Student: The target is the metallothiol transferase FosB: MMIKGLYEAHLPVSDLKTSIAFYEKLGLTLAHENERVAFLWIEKGKSWLGIWKADMSTIPYHVATRHVAFQIKTSSIEQIKAWLIEKGISIHPMFGFSEEKQPLVLDNPPQFHAAIYFLDPDENLLECMAPLELDTEENYDIMAYKDWDRKKNPFID

The starting nanobody, numbered sequentially along its chain, is: AVQLQASGGGFVQPGGSLRLSCAASGFNFENAVMGWFRQAPGKEREFVSAISLLGGFTYYADSVKGRFTISRDNSKNTVYLQMNSLRAEDTATYYCAAREILLGRGGDKEYWGQGTQVTVSS

Modelled complex:
């Protein structure tokens, strides 16, 4: 396949120093910067996030320009919330589910995944997402991961 | 059911002030961009102001910049519009609006209130 992956995504930010520090807490590493933009590796040499200094008062909020989701390992689903909280990042309520209820399980055909939601310093909407295996063709409403996991295996607390 | 209950309108002299409130229910307020629009008789509805999810960013039509201030209180599911230095041209029905961010799940939903009348007259 000629296209092998997503190399680059972009978000607007109000202050580069503040946002660099935030994304470095998420494990991204600064590749380079100037007075207008910084690029931070998601995976060194393969993919990065560009954050661009902007006057946020002139940029309408739109999910297509103010939202990024990062992939995490499926094995990290149960740890991601504590990891974010330890970094001082609050979990943002989503779909009517509070911080307590996250991560969520989402049925978004043809994909089934877990997700957890939070904001960067400029209220850009961020996710950490992991794929889940669907063992049935049943449609699921959005639910807490812990409730889905207990339903699938009721002997696990 | 979604409700956007706007209040605080009334009659005021030019140069006066009013504070509009909009109490919201029936949707995820913390996941909605909130805004105010207005419509004068015989005119199209026009954008007035909007505010981001946590209130960190505010947006204003040029005609109201420096005179109007939008704010929100997520603990009370309420958005406000402080209107100062009012002019006759600000006379309109003011509508509270919300756009809930659903990340493509059933599309973004827009909700509109019934509005509150603001009349600026000597």
């Amino acid at each position: 396949m000629m296209i092998k992956g997503l190399y680059e995504a972009h978000l607007p930010v109000s202050d580069l120093k503040t946002s660099i520090a935030f994304y470095e807490k998420l494990g991204l590493t600064l590749a380079h910067e100037n007075e207008r933009v910084a690029f931070l590796w998601i995976e060194k040499g393969k993919s990065w996030l560009g954050i661009w200094k902007a006057d946020m008062s002139t940029i309408p909020y739109h999910v297509a320009t103010r939202h990024v989701a990062f992939q995490i390992k499926t094995s990290s689903i149960e740890q991601i919330k504590a990891w974010l909280i330890e970094k001082g990042i609050s979990i943002h309520p989503m779909f009517g589910f509070s911080e307590e209820k996250q991560p969520l399980v989402l049925d978004n055909p043809p994909q089934f995944h877990a997700a957890i939601y939070f904001l960067d310093p400029d209220e850009n909407l961020l996710e950490c997402m992991a794929p889940l295996e669907l063992d049935t063709e049943e449609n699921y409403d959005i639910m807490a991961y812990k409730d889905w996991d207990r339903k699938k295996n009721p002997f696990i607390d | 059911a979604v409700q956007l209950q706007a209040s605080g309108g009334g009659f005021v002299q030019p140069g006066g002030s009013l504070r509009l409130s909009c109490a919201a229910s029936g949707f995820n307020f913390e996941n909605a961009v909130m805004g105010w629009f207005r419509q004068a008789p015989g005119k199209e509805r026009e954008f007035v102001s909007a505010i981001s999810l946590l209130g960190g960013f505010t947006y204003y039509a040029d005609s109201v910049k420096g005179r109007f201030t939008i704010s929100r209180d997520n603990s009370k599911n309420t958005v406000y519009l402080q209107m100062n230095s009012l002019r006759a041209e600000d006379t309109a029905t003011y509508y509270c609006a919300a756009r809930e961010i659903l990340l493509g799940r059933g599309g973004d939903k827009e909700y509109w209130g019934q509005g509150t009348q603001v009349t600026v007259s000597s």

Tutor: All structures and effects here come from comparing computed predictions, not from measurements.

Student: I need a binder at least as good as the start. Does N31L clear that bar?

Tutor: No, it is predicted to fall far short. In CDR1, N31 hydrogen-bonds to target H92 and rests against M94. Leucine cannot make that bond, which may explain why the mutant has no reliable pose.

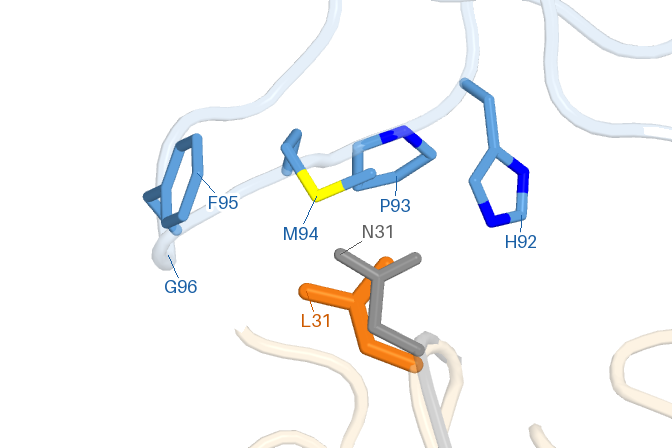
N31L near target H92 and M94, with the old side chain gray, the new one orange and target residues blue. In every panel, a dashed line is a polar contact in that particular model; only those that persist from model to model count as bonds in the text.

Student: How does D108V fare against the parent?

Tutor: About equally, in the prediction. Either residue at this CDR3 position only grazes target V63. Binder R99 loses its hydrogen bond to the target's Y61 backbone, at no evident cost.

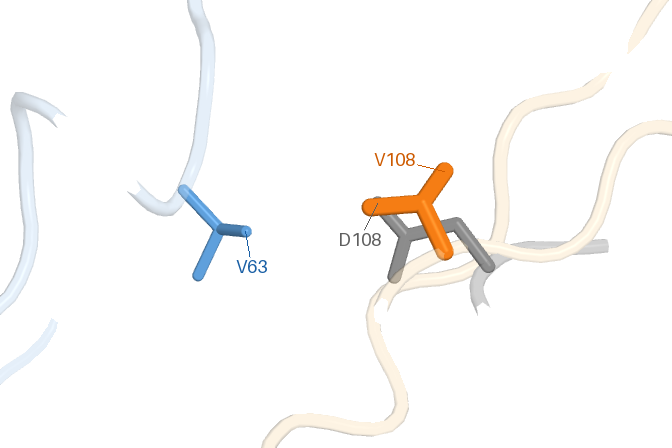
D108V beside target V63.

Student: Which direction does binding move with L103G?

Tutor: Sharply downward, as modelled. L103 in CDR3 nestles among target V63, H67, M94, Y117 and L125. Glycine presumably leaves that largely hydrophobic pocket empty, and no convincing complex emerges.

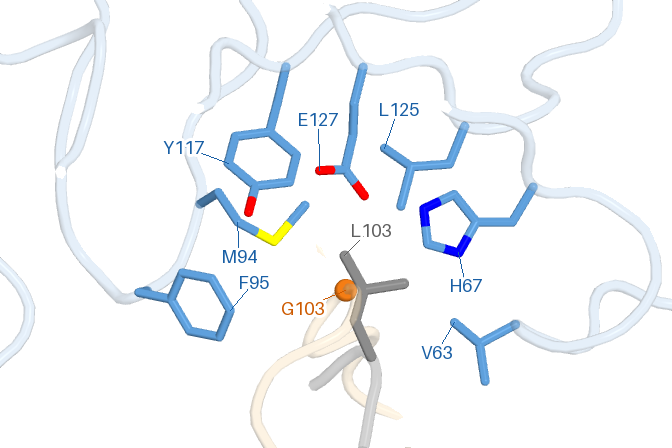
L103G among target V63, H67, M94, Y117 and L125.

Student: Describe how the V33W mutant binds compared with the parent.

Tutor: It is predicted to bind far more weakly. V33 in CDR1 lies against target Y61. Tryptophan is probably too bulky for that space, and the binder's placement becomes uncertain.

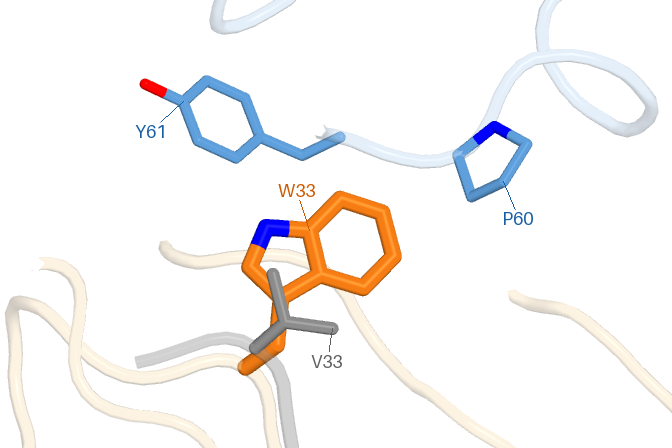
V33W near target P60 and Y61.

Student: Is G55E at least as good as the parent?

Tutor: No, it is computed to be far worse, with no dependable pose. G55 in CDR2 sits just within reach of target E123. Glutamate might repel that acid, or the loop may need glycine's flexibility.

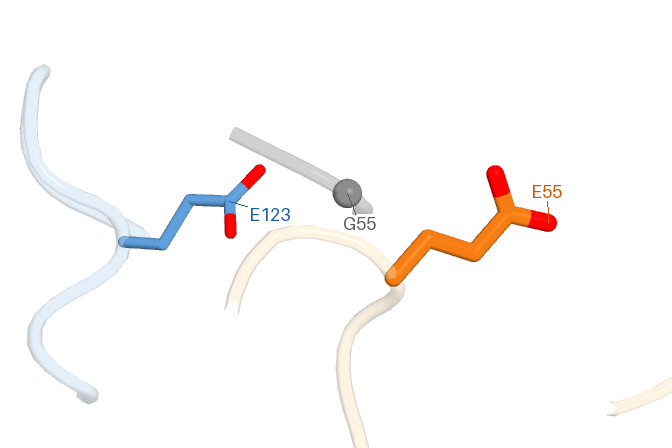
G55E beside target E123.

Student: How does R105N fare?

Tutor: About as well as the parent, by prediction. R105 in CDR3 touches target F95, L106, N108 and I142 and hydrogen-bonds to the D107 backbone. Asparagine keeps only F95 and I142, suggesting the rest are dispensable here.

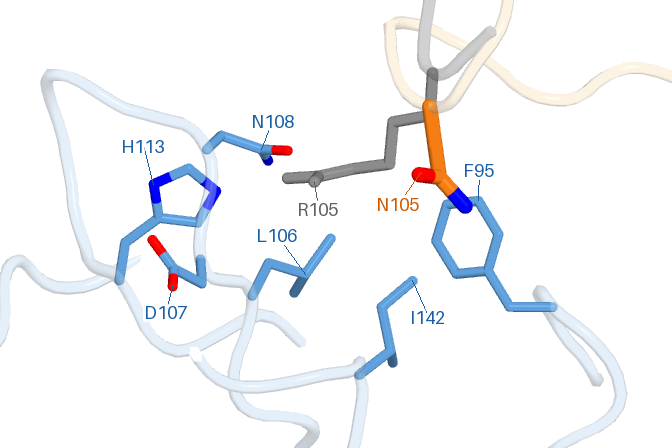
R105N near target F95, L106, D107, N108 and I142.

Student: Which way does G56K move binding?

Tutor: Strongly upward in the prediction, so this mutant becomes the parent. G56 in CDR2 offers only a backbone hydrogen bond to target E123. Lysine keeps it, lies along E123, forms a salt bridge with target D122 and hydrogen-bonds to the P121 backbone. A long, positive side chain seems well suited to this acidic loop.

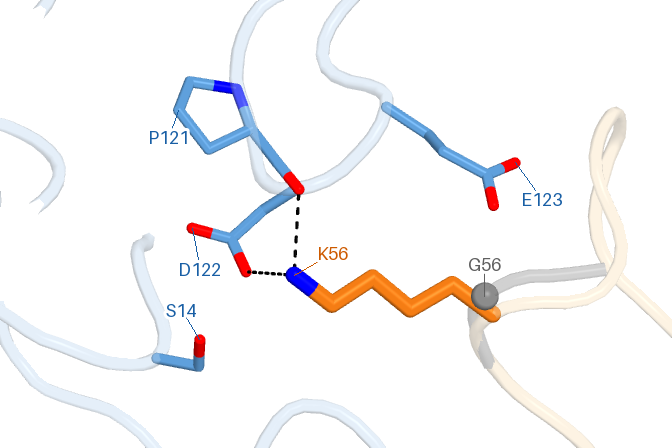
G56K near target P121, D122 and E123.

Student: How does F57H bind compared with this new parent?

Tutor: Its expected binding is much the same. Both rings contact target M56 and D122, and histidine adds hydrogen bonds to D122's side chain and backbone. However, binder K56 loses its salt bridge and its bond to target P121, so gains and losses may cancel. F57 stays.

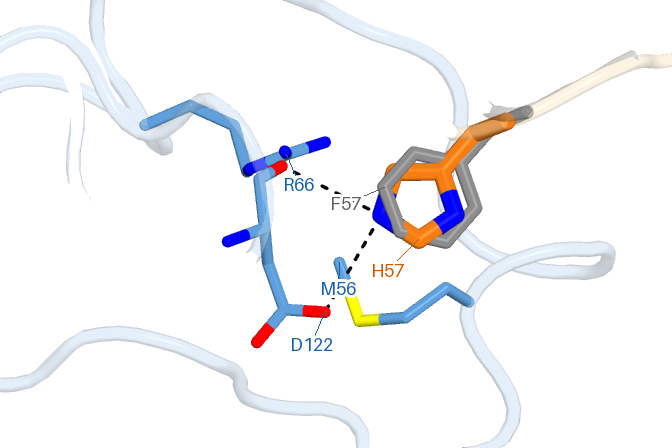
F57H near target M56, R66 and D122.

Student: Does R105E clear the parent's bar?

Tutor: No, the prediction puts it far below. Glutamate holds none of arginine's contacts with target F95, L106, D107 and I142, and binder L102 also leaves F95. Repulsion from the acidic D107 may contribute.

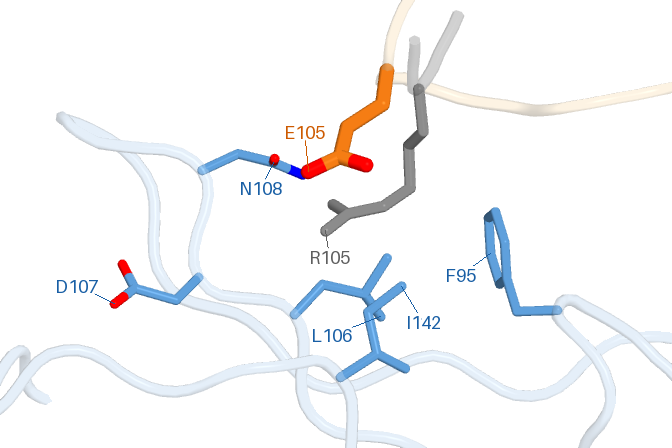
R105E near target F95, L106, D107 and I142.

Student: How does S52T fare?

Tutor: Better, as modelled, and it joins G56K in the parent. Threonine preserves this CDR2 serine's hydrogen bond to target E123 and adds contact with Y61, plausibly through its extra methyl group. Elsewhere, binder F57 gains target S14 and binder I101 gains Y61, while R105 loses its bond to the target's D107 backbone.

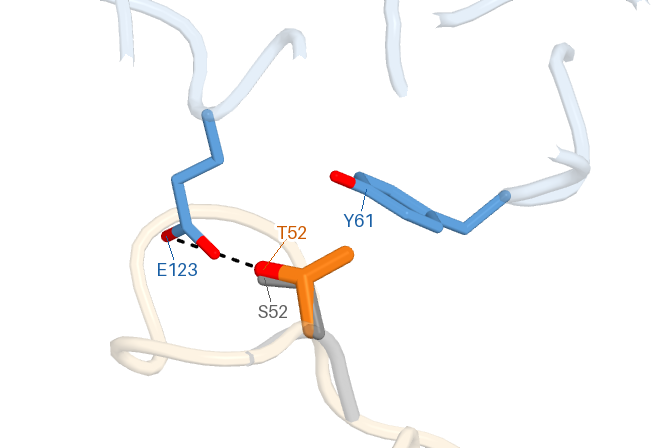
S52T near target Y61 and E123.

Student: Where does binding go with R105S?

Tutor: Downward, according to the prediction. Serine seems too short to reach target F95, L106 and I142 as arginine does, and it makes no lasting contact. New contacts elsewhere, such as binder I101 with target V63, apparently do not compensate.

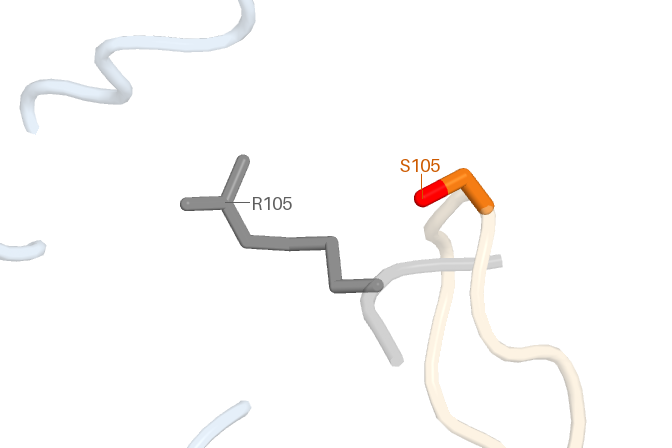
R105S, with the old binder laid onto the new pose.

Student: Describe how L54N binds relative to the parent.

Tutor: It is expected to bind more weakly. This CDR2 position keeps its backbone hydrogen bond to target E123 but loses leucine's packing against L119 and E123, so a nonpolar side chain appears useful. Binder I101 and R105 also lose touch with target Y61 and L106, respectively.

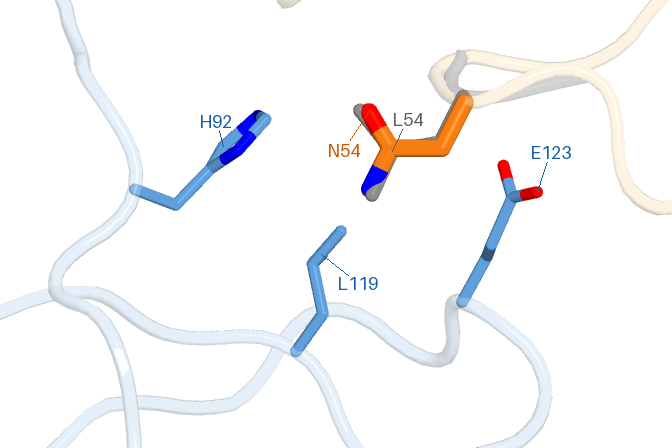
L54N near target H92, L119 and E123.

Student: Does T58Q measure up to the parent?

Tutor: Yes, it is a predicted match. Threonine and glutamine both merely brush target S57, so this CDR2 position seems to contribute little. The parent keeps T58.

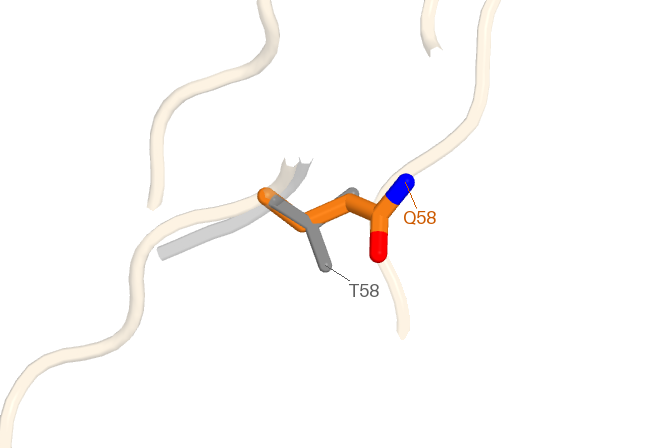
A close-up of T58Q.

Student: Briefly, how does E30R fare?

Tutor: About equally, as computed. E30 in CDR1 hydrogen-bonds through its backbone to target H92. Arginine instead meets target P93 and forms a salt bridge with target E99, while binder Y59 gains target P60. A new salt bridge need not bring a net gain, and E30 stays.

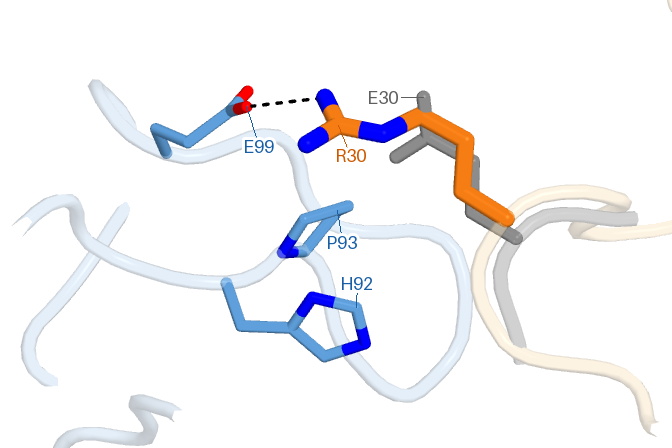
E30R near target H92, P93 and E99.

Student: Which direction does R105P take binding?

Tutor: The prediction is downward. Proline gives up target F95, L106 and I142, as glutamate and serine do. Only asparagine, tried on the starting design, retains F95 and I142 and holds level, which suggests those contacts matter more than positive charge.

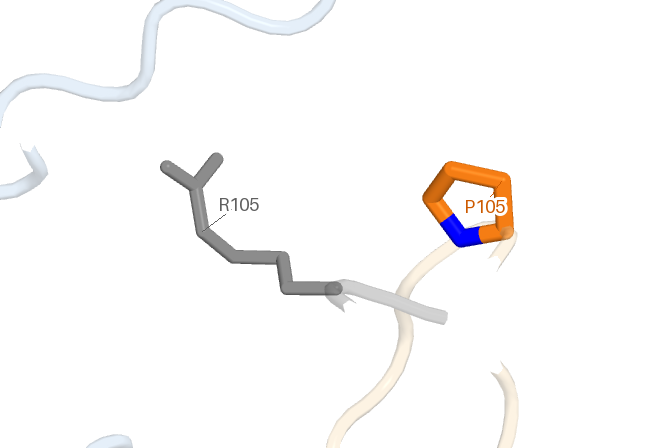
R105P, with the old binder superimposed on the new pose.

Student: How does E30Y bind next to the parent?

Tutor: Its modelled binding is about the same. Tyrosine trades the backbone bond to target H92 for contact with P93. Binder Y59 gains target P60, and binder R105 regains the target's D107 backbone, without clear benefit. Position 30 seems to accept acidic, basic and aromatic residues alike.

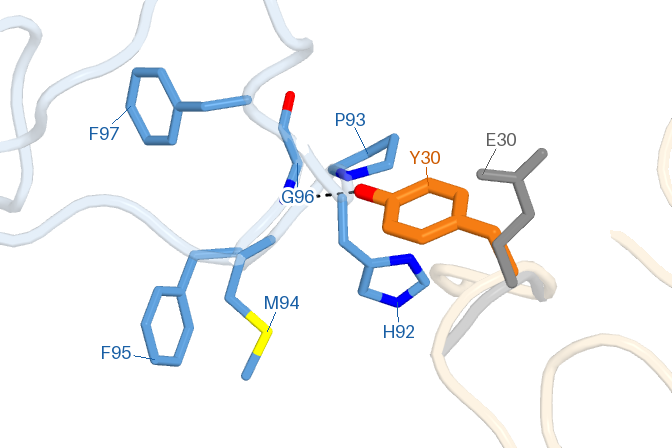
E30Y near target H92, P93 and M94.

Student: Is Y59I at least the parent's equal?

Tutor: Yes, it is predicted to match it. Binder Y59 leans on target S57 and hydrogen-bonds to the backbone of the target's own I59. Isoleucine loses that bond but keeps S57 and adds target P60, perhaps an even exchange.

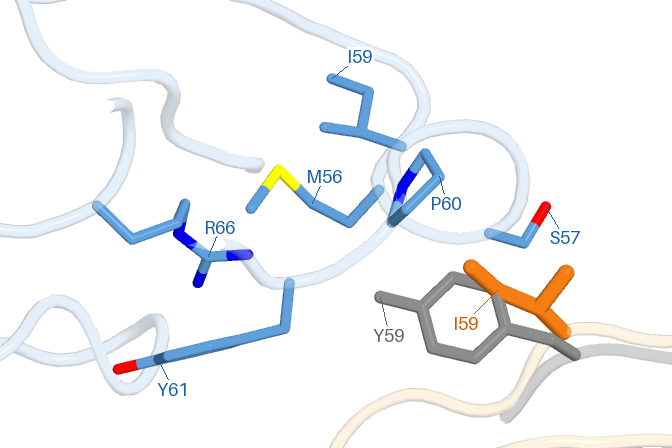
Y59I near target S57, I59 and P60.

Student: How does N28D fare against the parent?

Tutor: About equally, by prediction. N28 in CDR1 only skims target F95 and G96, whereas aspartate hydrogen-bonds to the G96 backbone. Meanwhile binder E30 swaps its bond to target H92 for contact with P93, possibly offsetting the gain.

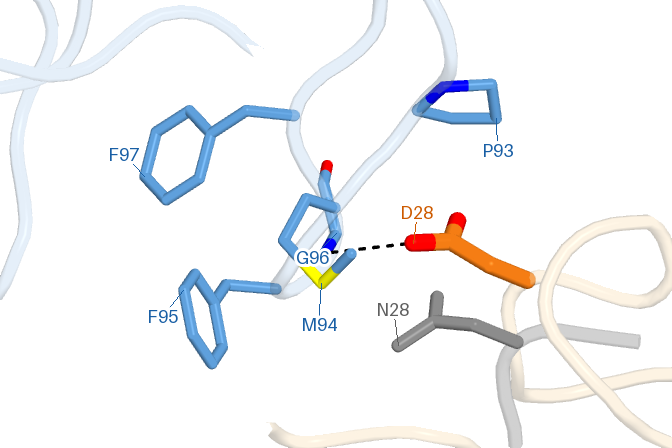
N28D near target F95 and G96.

Student: Which design is best overall?

Tutor: The one carrying just G56K and S52T, which has a confidently modelled interface and is predicted to be far better than the start: AVQLQASGGGFVQPGGSLRLSCAASGFNFENAVMGWFRQAPGKEREFVSAITLLGKFTYYADSVKGRFTISRDNSKNTVYLQMNSLRAEDTATYYCAAREILLGRGGDKEYWGQGTQVTVSS

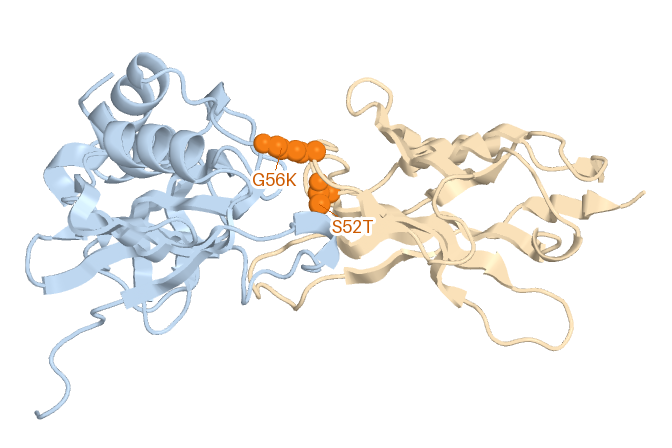
The whole final complex, target pale blue and binder pale orange, with T52 and K56 as orange spheres.

Student: What does this target want from a binder?

Tutor: The predictions favor a CDR2 fitted to the target's acidic D122 and E123 loop: lysine at 56 for the salt bridge, threonine at 52 to bond with E123 while touching target Y61, leucine at 54 against target L119, and glycine at 55. They also favor a polar N31 at target H92, a compact V33 against Y61, and a hydrophobic L103 in the pocket around target Y117 and L125. Binder position 105 appears to need a side chain that reaches target F95 and I142.

Binder positions 28, 30, 57, 58, 59 and 108 tolerate the changes tried, without clear gain. The predictions argue against glutamate at 55 or 105, serine or proline at 105, tryptophan at 33, leucine at 31, and giving up the nonpolar side chains at 54 and 103.